# Mutating a nanobody against dihydroneopterin aldolase

The target was dihydroneopterin aldolase from Verrucomicrobium, a member of an enzyme family involved in folate synthesis. The site spanned a helical stretch, neighbouring strand residues and nearby loops.

Target sequence: MIMIHPDQIQIVGLDLPVRIGVPEEERENWQVLSADITMEMARGFDTMTDELSCTLDYSVAANQARDLAAGRPRLLLETLAAELVAYFLEDDRVDCVEVTLRKRILPGTNHVAVKMRRSKRVA

Starting nanobody: QVQLQESGGGLVQAGGSLRLSCAASGTTSGIFVMGWYRQAPGKEREFVATITKSGSIDYADSVKGRFTISRDNAKNTVYLQMNSLKPEDTAVYYCAVLVELGGFIFYWGQGTQVTVSS

The predicted pose of the binder on its target:
């Protein structure tokens, strides 16, 4: 079986202001995560006209991700990743979403990360 | 250089109300988050409330139902309406903003004293 690899829109290295962490003190302070958001598009780029209305506006998507992430505190990166994936999967133009969230821990590591990928159901 | 000017603090009796204001100046970039923190004598600074530019709001549990945050994006101003004030609300209240300037930078105001007497 040959898998078709859909065309993708990617937002890479998005600064994502959050209040997140299991300790309450950590959630009271703002942190900036780095996020990658990959969206597999239902429609191939070669089938579009050169019009913004034919595609997902990635600057709008980046702002939506920032607003969702900043809107409330969370304990777990996994929770935020799941909410972001679900949010972007609601767009009819998007068939699959993959989110990576990276959190700076302390000197001595680059970060810890969570990654989540979900597709719409194949009927 | 972002500058923050708080106003509206003062002395009030328990059960009373105050409205804090904070005007931000010195940026052409939109202010992503505006909010309030407070520091009581002998305590660490604690979160009170935030509001994003899209209007998402969060409150500390200790102030829910008594405090209301709002913002005027045209004036780059955030407000904190504080009702049913209690002596434990006595603190210096700090305005804080999160601004995107090549990265996210957090700015603090100088603070305004709120004193709630019995």
């Amino acid at each position: 079986m040959i898998m078709i690899h859909p065309d993708q829109i990617q937002i890479v290295g998005l600064d994502l202001p959050v209040r997140i962490g299991v300790p309450e003190e950590e959630r009271e302070n703002w942190q900036v995560l780095s996020a990658d958001i990959t969206m597999e598009m239902a429609r191939g780029f070669d089938t579009m006209t050169d019009e913004l209305s034919c595609t997902l506006d990635y600057s709008v998507a980046a702002n939506q991700a920032r607003d969702l992430a900043a809107g409330r505190p969370r304990l777990l990166l996994e929770t935020l990743a799941a909410e972001l994936v679900a949010y972007f999967l609601e767009d009819d133009r998007v068939d699959c979403v993959e989110v990576t969230l990276r959190k700076r821990i302390l000197p001595g590591t680059n970060h810890v990360a969570v990654k989540m990928r979900r597709s719409k159901r194949v009927a | 250089q972002v500058q923050l000017q708080e106003s509206g603090g003062g002395l009030v009796q328990a059960g009373g109300s105050l409205r804090l204001s904070c005007a931000a100046s010195g940026t052409t970039s939109g202010i992503f988050v505006m909010g309030w923190y407070r520091q009581a004598p002998g305590k660490e600074r604690e979160f009170v409330a935030t509001i994003t530019k899209s209007g998402s709001i969060d409150y500390a549990d200790s102030v829910k139902g008594r405090f209301t945050i709002s913002r005027d994006n045209a004036k780059n101003t955030v407000y904190l309406q504080m009702n049913s004030l209690k002596p434990e609300d006595t603190a210096v209240y700090y305005c804080a903003v999160l601004v995107e300037l090549g990265g996210f930078i957090f700015y603090w105001g100088q603070g305004t004293q709120v004193t709630v007497s019995s």

Residues are numbered sequentially along each chain, with no antibody numbering scheme. Each effect rests on a model's assessment of a predicted interface, so structures and outcomes alike were computed, not measured.

On the target, the helix presented Arg66, Asp67, Leu68, Ala70 and Gly71, the strands supplied Asp15, Pro17 and Val32, and the loops carried Arg19, Trp30, Arg72 and Pro73. Each trial mutated the best nanobody so far, called the template, and was compared with it.

## Trial 1: Phe104 to Tyr

Mutating Phe104 to Tyr in CDR3 made the nanobody less likely to bind, by the model. Phe had rested against the target's Asp15, Pro17 and Arg66. Tyr kept the first two but met Arg66 through a hydrogen bond, while the binder's Thr50 lost touch with the target's Trp30. A hydroxyl must shed water to enter an interface, and the new bond may not have repaid that cost. The starting design remained the template.

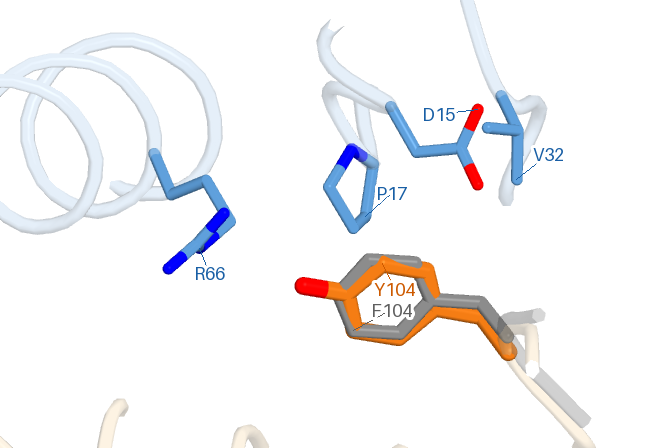
Phe104 to Tyr, with the old side chain in gray, the new one in orange, and target residues Asp15, Pro17, Val32 and Arg66 in blue. In every panel, a dashed line is a polar contact in that particular model; the text counts only contacts that most of the models share.

## Trial 2: Phe32 to Arg and Glu100 to Asp

With Phe32 to Arg in CDR1 and Glu100 to Asp in CDR3, predicted binding became far less likely, and the model could not place the nanobody reliably. Phe32 had covered the target's Pro17, Arg66 and Ala70, and Glu100 had formed a salt bridge with Arg66. A positive charge near Arg66 or a shorter acid could each have done harm. Both mutations were dropped.

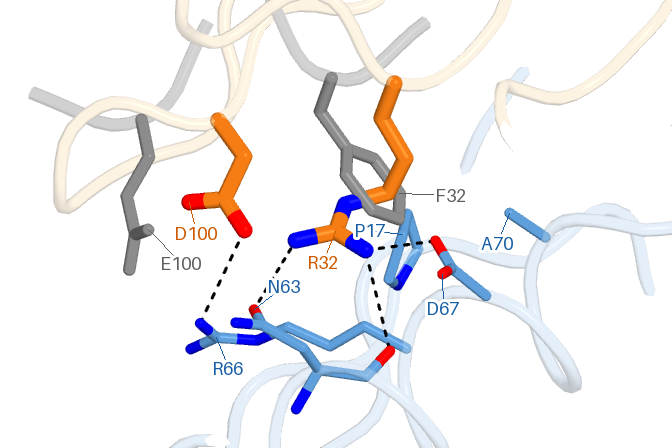
Phe32 to Arg and Glu100 to Asp, with target residues Pro17, Asn63, Arg66, Asp67 and Ala70.

## Trial 3: Glu100 to Ile

Glu100 to Ile lowered the modelled likelihood of binding and was discarded. Ile still lay against the target's Arg66 but could not pair with its charge, a plausible cause of the decline. Other contacts shifted too: the binder's Phe104 left Arg66 for Leu16, and its framework Tyr37 lost a hydrogen bond to the backbone of the target's Glu28.

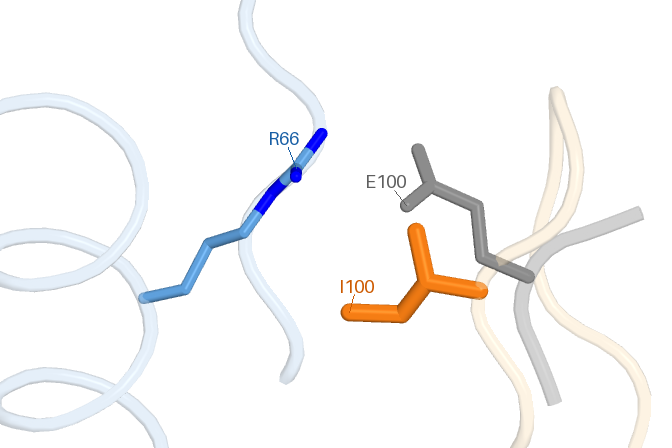
Glu100 to Ile, beside the target's Arg66.

## Trial 4: Ser56 to Gly and Phe104 to Met

The model judged Ser56 to Gly in CDR2, combined with Phe104 to Met, much less likely to bind and found no dependable arrangement for the complex. Ser56 had only grazed the target's Gly71, whereas Phe104 had laid a ring across Asp15, Pro17 and Arg66. Losing that ring was the more obvious suspect, although Gly could also have loosened CDR2. Neither was kept.

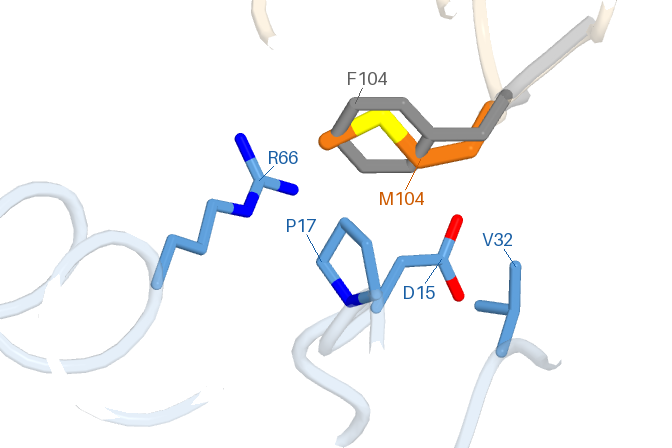
Phe104 to Met, with target residues Asp15, Pro17, Val32 and Arg66.

## Trial 5: Phe104 to Asn

Phe104 to Asn alone sharply reduced the predicted chance of binding, leaving the nanobody's position uncertain. A small polar amide probably could not replace a broad ring against the target's Pro17 and the long side chain of Arg66. Phe stayed.

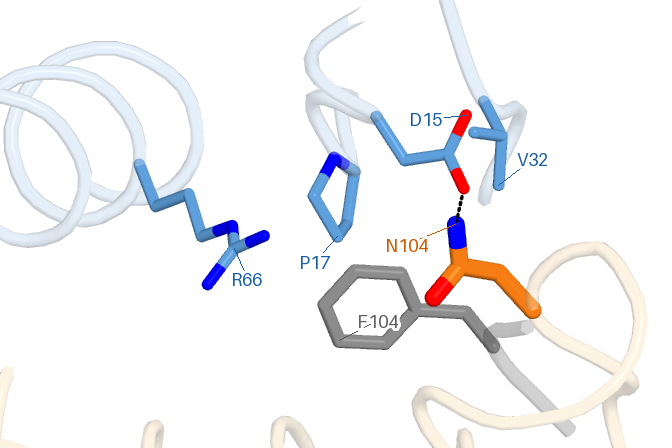
Phe104 to Asn, shown with the target's Asp15, Pro17, Val32 and Arg66.

## Trial 6: Leu98 to Val and Glu100 to Met

The CDR3 pair Leu98 to Val and Glu100 to Met was less likely to bind, by the model, and was set aside. Leu had bridged the target's Pro17 and Trp30, but the shorter Val reached only Trp30. Met touched Arg66 without a salt bridge, and the binder's Phe32 slipped from Pro17 and Ala70 toward Asp67. Either the thinner nonpolar coverage or the missing charge could have been responsible.

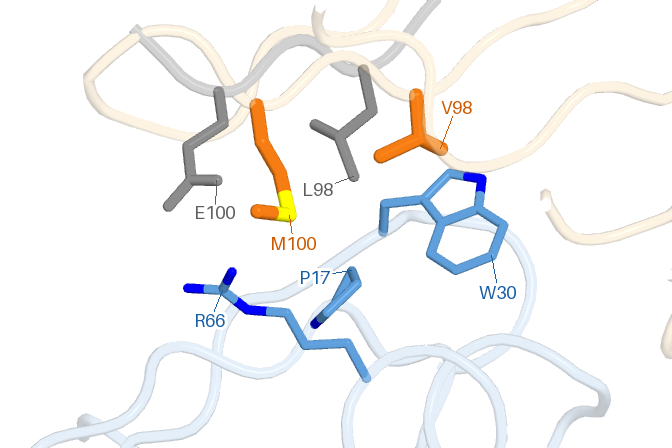
Leu98 to Val and Glu100 to Met, with target residues Pro17, Trp30 and Arg66.

## Trial 7: Leu98 to Gln and Phe106 to Tyr

Binding was predicted to be far less likely after Leu98 to Gln and Phe106 to Tyr, both in CDR3. No trustworthy complex emerged, and the template stood. Both original side chains had leaned on the target's Trp30, with Leu98 also meeting Pro17. Adding polar groups presumably suited this nonpolar patch poorly, though the two effects could not be separated.

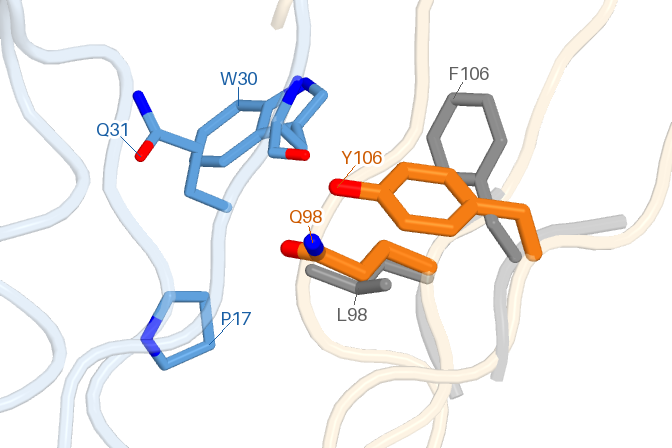
Leu98 to Gln and Phe106 to Tyr, laid onto the template's pose, with target residues Pro17, Trp30 and Gln31.

## Trial 8: Val33 to Met

Val33 to Met in CDR1 left the modelled likelihood of binding about the same. Met contacted the target's Trp30 as Val had, while the binder's Thr52 lost contact with Ala70. The longer, flexible chain seemed to fit without adding anything, so Val was retained.

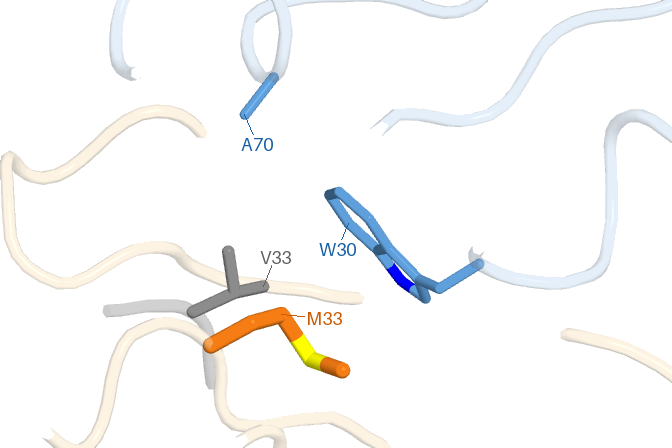
Val33 to Met, near the target's Trp30 and Ala70.

## Trial 9: Val33 to Tyr

For Val33 to Tyr, the predicted chance of binding fell steeply, and the model settled on no convincing placement. The space Val occupied beside the target's Trp30 may have accepted a bendable Met but not a rigid ring. The mutation was rejected.

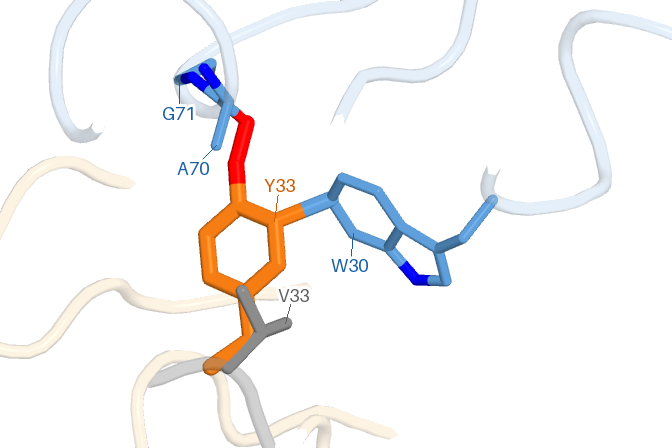
Val33 to Tyr, with target residues Trp30, Ala70 and Gly71.

## Trial 10: Glu100 to Ser

Glu100 to Ser gave a nanobody less likely to bind, according to the model. Short, neutral Ser only brushed the target's Arg66, and the binder's Thr50 again parted from Trp30. Since both polar Ser and nonpolar Ile fell short, the charge pairing was probably useful in this template. Glu was kept.

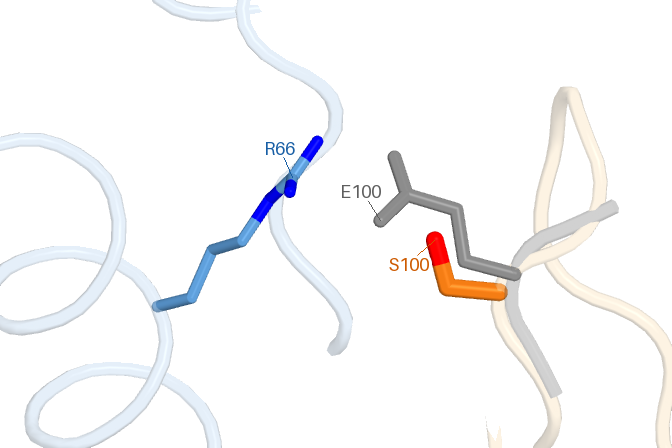
Glu100 to Ser, next to the target's Arg66.

## Trial 11: Val33 to Trp

The model rated Val33 to Trp much less likely to bind and could not dock it with any certainty. Together with the Tyr result, this suggested too little room for an aromatic side chain where Val met the target's Trp30. The template was unchanged.

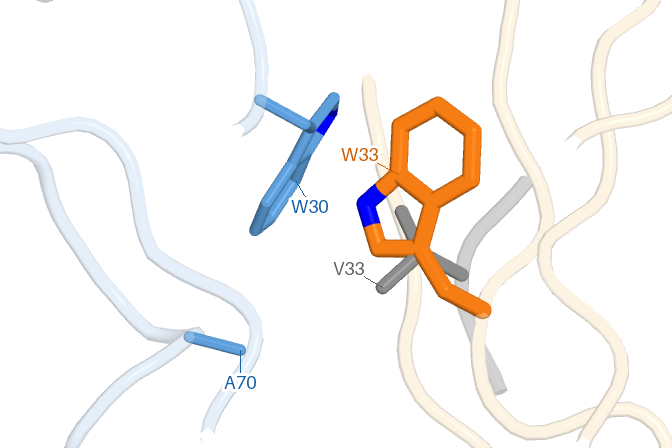
Val33 to Trp, with the target's Trp30 and Ala70.

## Trial 12: Leu98 to Tyr

Leu98 to Tyr caused a large drop in the predicted likelihood of binding, with no reliable structure to inspect. Leu had fitted against the target's Pro17 and Trp30, where Tyr may have been too bulky, too polar at its tip, or both. Leu stayed.

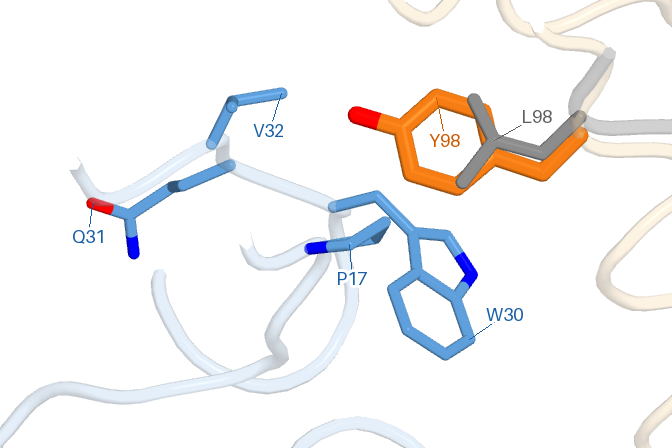
Leu98 to Tyr, with target residues Pro17, Trp30, Gln31 and Val32.

## Trial 13: Ser54 to Gly and Phe104 to Trp

Ser54 to Gly in CDR2, together with Phe104 to Trp, made the nanobody more likely to bind, by the model. Ser54 had hydrogen-bonded to the target's Asp67, and Gly did so through its backbone. Trp kept Phe's contacts, extended to the target's Val32 and hydrogen-bonded to Asp15. The larger ring plausibly covered the strands better, but neither mutation was tested alone.

The gain came even though the binder's Tyr37 and Thr50 lost their contacts and its Glu100 sat near the like-charged Asp15 of the target. This double mutant became the template.

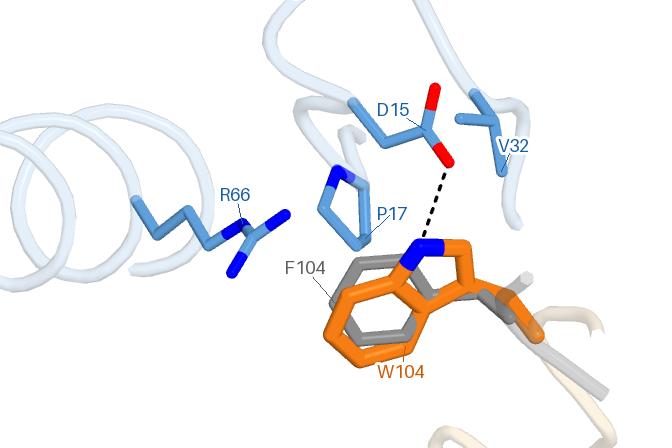
Phe104 to Trp, with the target's Asp15, Pro17, Val32 and Arg66.

## Trial 14: Ser56 to Arg

Ser56 to Arg raised the modelled likelihood of binding and was carried forward. In the template, Ser56 had hydrogen-bonded to the target's Asp67. Arg instead stretched along Asp67, Leu68 and Gly71, so wider coverage of the helix probably helped, although no salt bridge appeared in this structure. The binder's Trp104 lost its hydrogen bond to Asp15, suggesting that bond was dispensable.

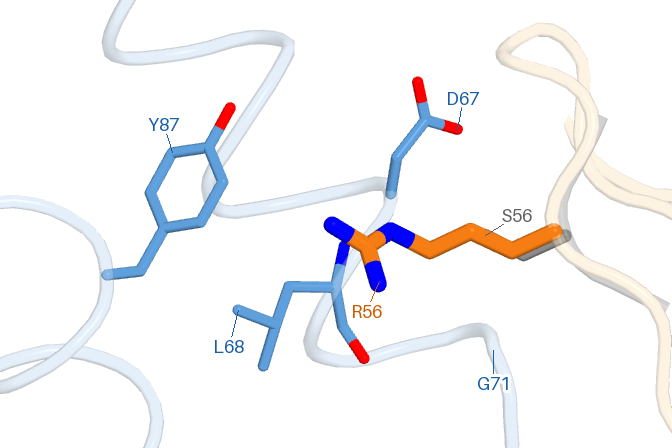
Ser56 to Arg, with target residues Asp67, Leu68, Gly71 and Tyr87.

## Trial 15: Phe32 to Asn

With Phe32 to Asn, binding became less likely in the prediction. Phe had spanned the target's Pro17, Arg66, Asp67 and Ala70, while Asn made only glancing contact with Arg66. The small polar group apparently left this patch between strand and helix uncovered, and it was not adopted.

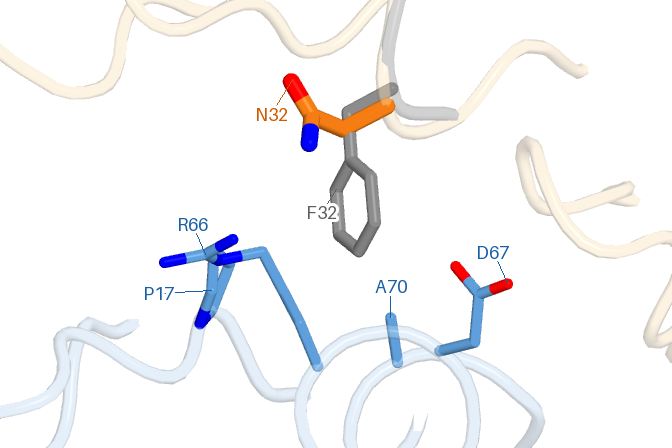
Phe32 to Asn, with target residues Pro17, Arg66, Asp67 and Ala70.

## Trial 16: Gly54 to Ser and Arg56 to Thr

The model found Gly54 to Ser plus Arg56 to Thr less likely to bind. Both new residues hydrogen-bonded to the target's Asp67, and Thr touched Gly71, but Arg's reach to Leu68 was gone. The binder's Glu44 also came near the target's like-charged Glu28. The result fitted a preference for a long side chain at 56 without proving it. Gly54 and Arg56 remained.

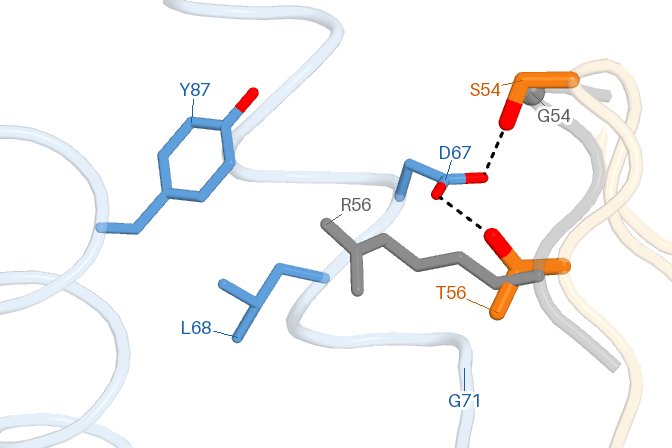
Gly54 to Ser and Arg56 to Thr, with the target's Asp67, Leu68, Gly71 and Tyr87.

## Trial 17: Arg56 to Asn and Asp58 to Asn

Arg56 to Asn and Asp58 to Asn, both in CDR2, reduced the predicted chance of binding. Asn56 hydrogen-bonded to the target's Asp67 and touched Gly71 but missed Leu68. Asn58 stayed against Arg72 but lacked the salt bridge Asp had made with the target's Arg19. Either loss could have mattered, and the pair was discarded.

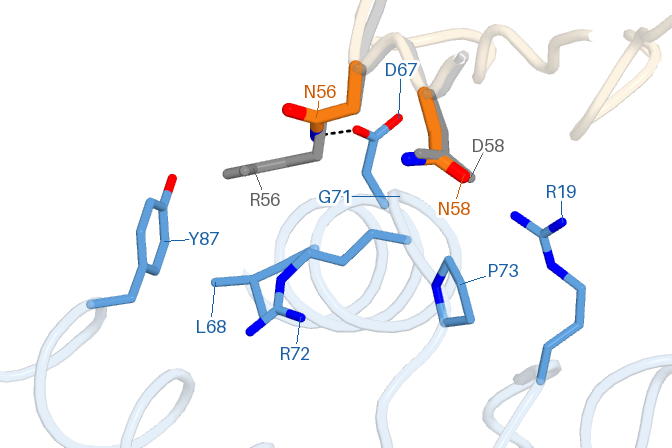
Arg56 to Asn and Asp58 to Asn, with target residues Arg19, Asp67, Leu68, Gly71, Arg72, Pro73 and Tyr87.

## Trial 18: Phe32 to Leu

Phe32 to Leu was more likely to bind, by the model, and was kept. Leu held the contacts with the target's Pro17, Arg66 and Ala70 but no longer touched Asp67. That aspartate now met the binder's Thr52 and formed a salt bridge with its Arg56, while the binder's Trp104 drew away from Asp15. The smaller nonpolar side chain may have filled the patch while letting CDR2 settle against the helix.

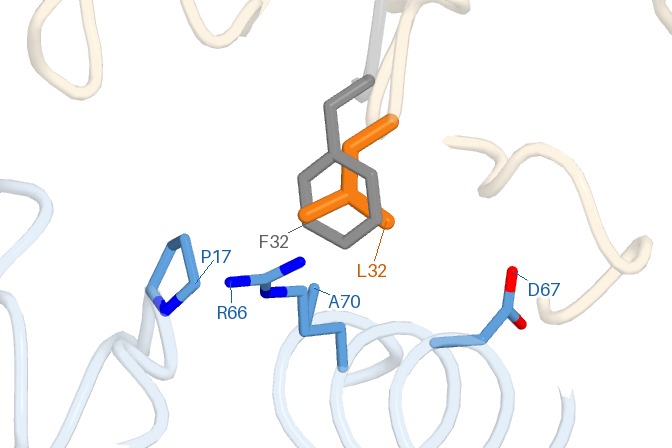
Phe32 to Leu, with the target's Pro17, Arg66, Asp67 and Ala70.

## The final design

The best design carried Phe32 to Leu, Ser54 to Gly, Ser56 to Arg and Phe104 to Trp. By the model, it was far more likely to bind than the starting nanobody, and its interface was predicted with confidence.

Final nanobody: QVQLQESGGGLVQAGGSLRLSCAASGTTSGILVMGWYRQAPGKEREFVATITKGGRIDYADSVKGRFTISRDNAKNTVYLQMNSLKPEDTAVYYCAVLVELGGWIFYWGQGTQVTVSS

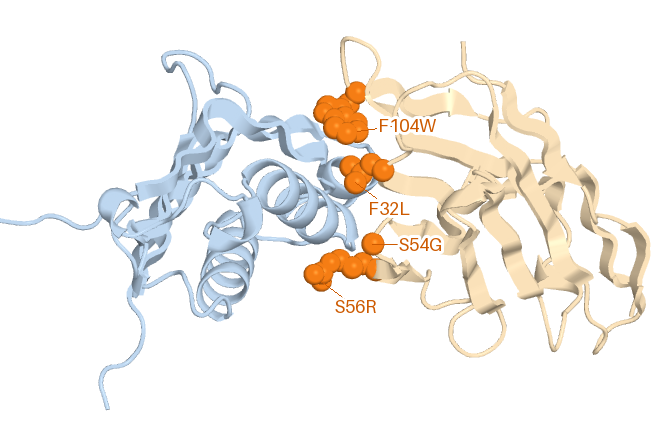
The final complex, with the target in pale blue, the binder in pale orange and the side chains that differ from the start as orange spheres.

## What this target wants from a binder

The predictions favored nonpolar side chains of the right size over the target's Pro17 and Trp30. At binder position 32, Leu did better than Phe, and Phe better than Asn. Position 33 accepted Val or Met but not Tyr or Trp. Leu98 and Phe106 completed the cover of Trp30, and no variant altering them improved. Position 104 suited a large, mostly nonpolar ring against the target's Pro17, Val32 and Arg66: Tyr and Asn fell short of Phe, and Trp gained in combination with Gly54.

Along the helix, the predictions favored CDR2 gathering around the target's Asp67, with hydrogen bonds from Thr52 and the Gly54 backbone, and a long Arg56 that paired with the charge and reached Leu68. Acids facing the target's arginines also seemed worth keeping. The binder's Asp58 paired with Arg19, though it was never mutated alone. Its Glu100 beat every replacement in the starting design, but was not among the final interface's main contacts.

The changes to avoid, by these predictions, were aromatic bulk at binder positions 33 and 98, small polar residues at 32 and 104, and giving up broad contact or a salt bridge for a lone hydrogen bond.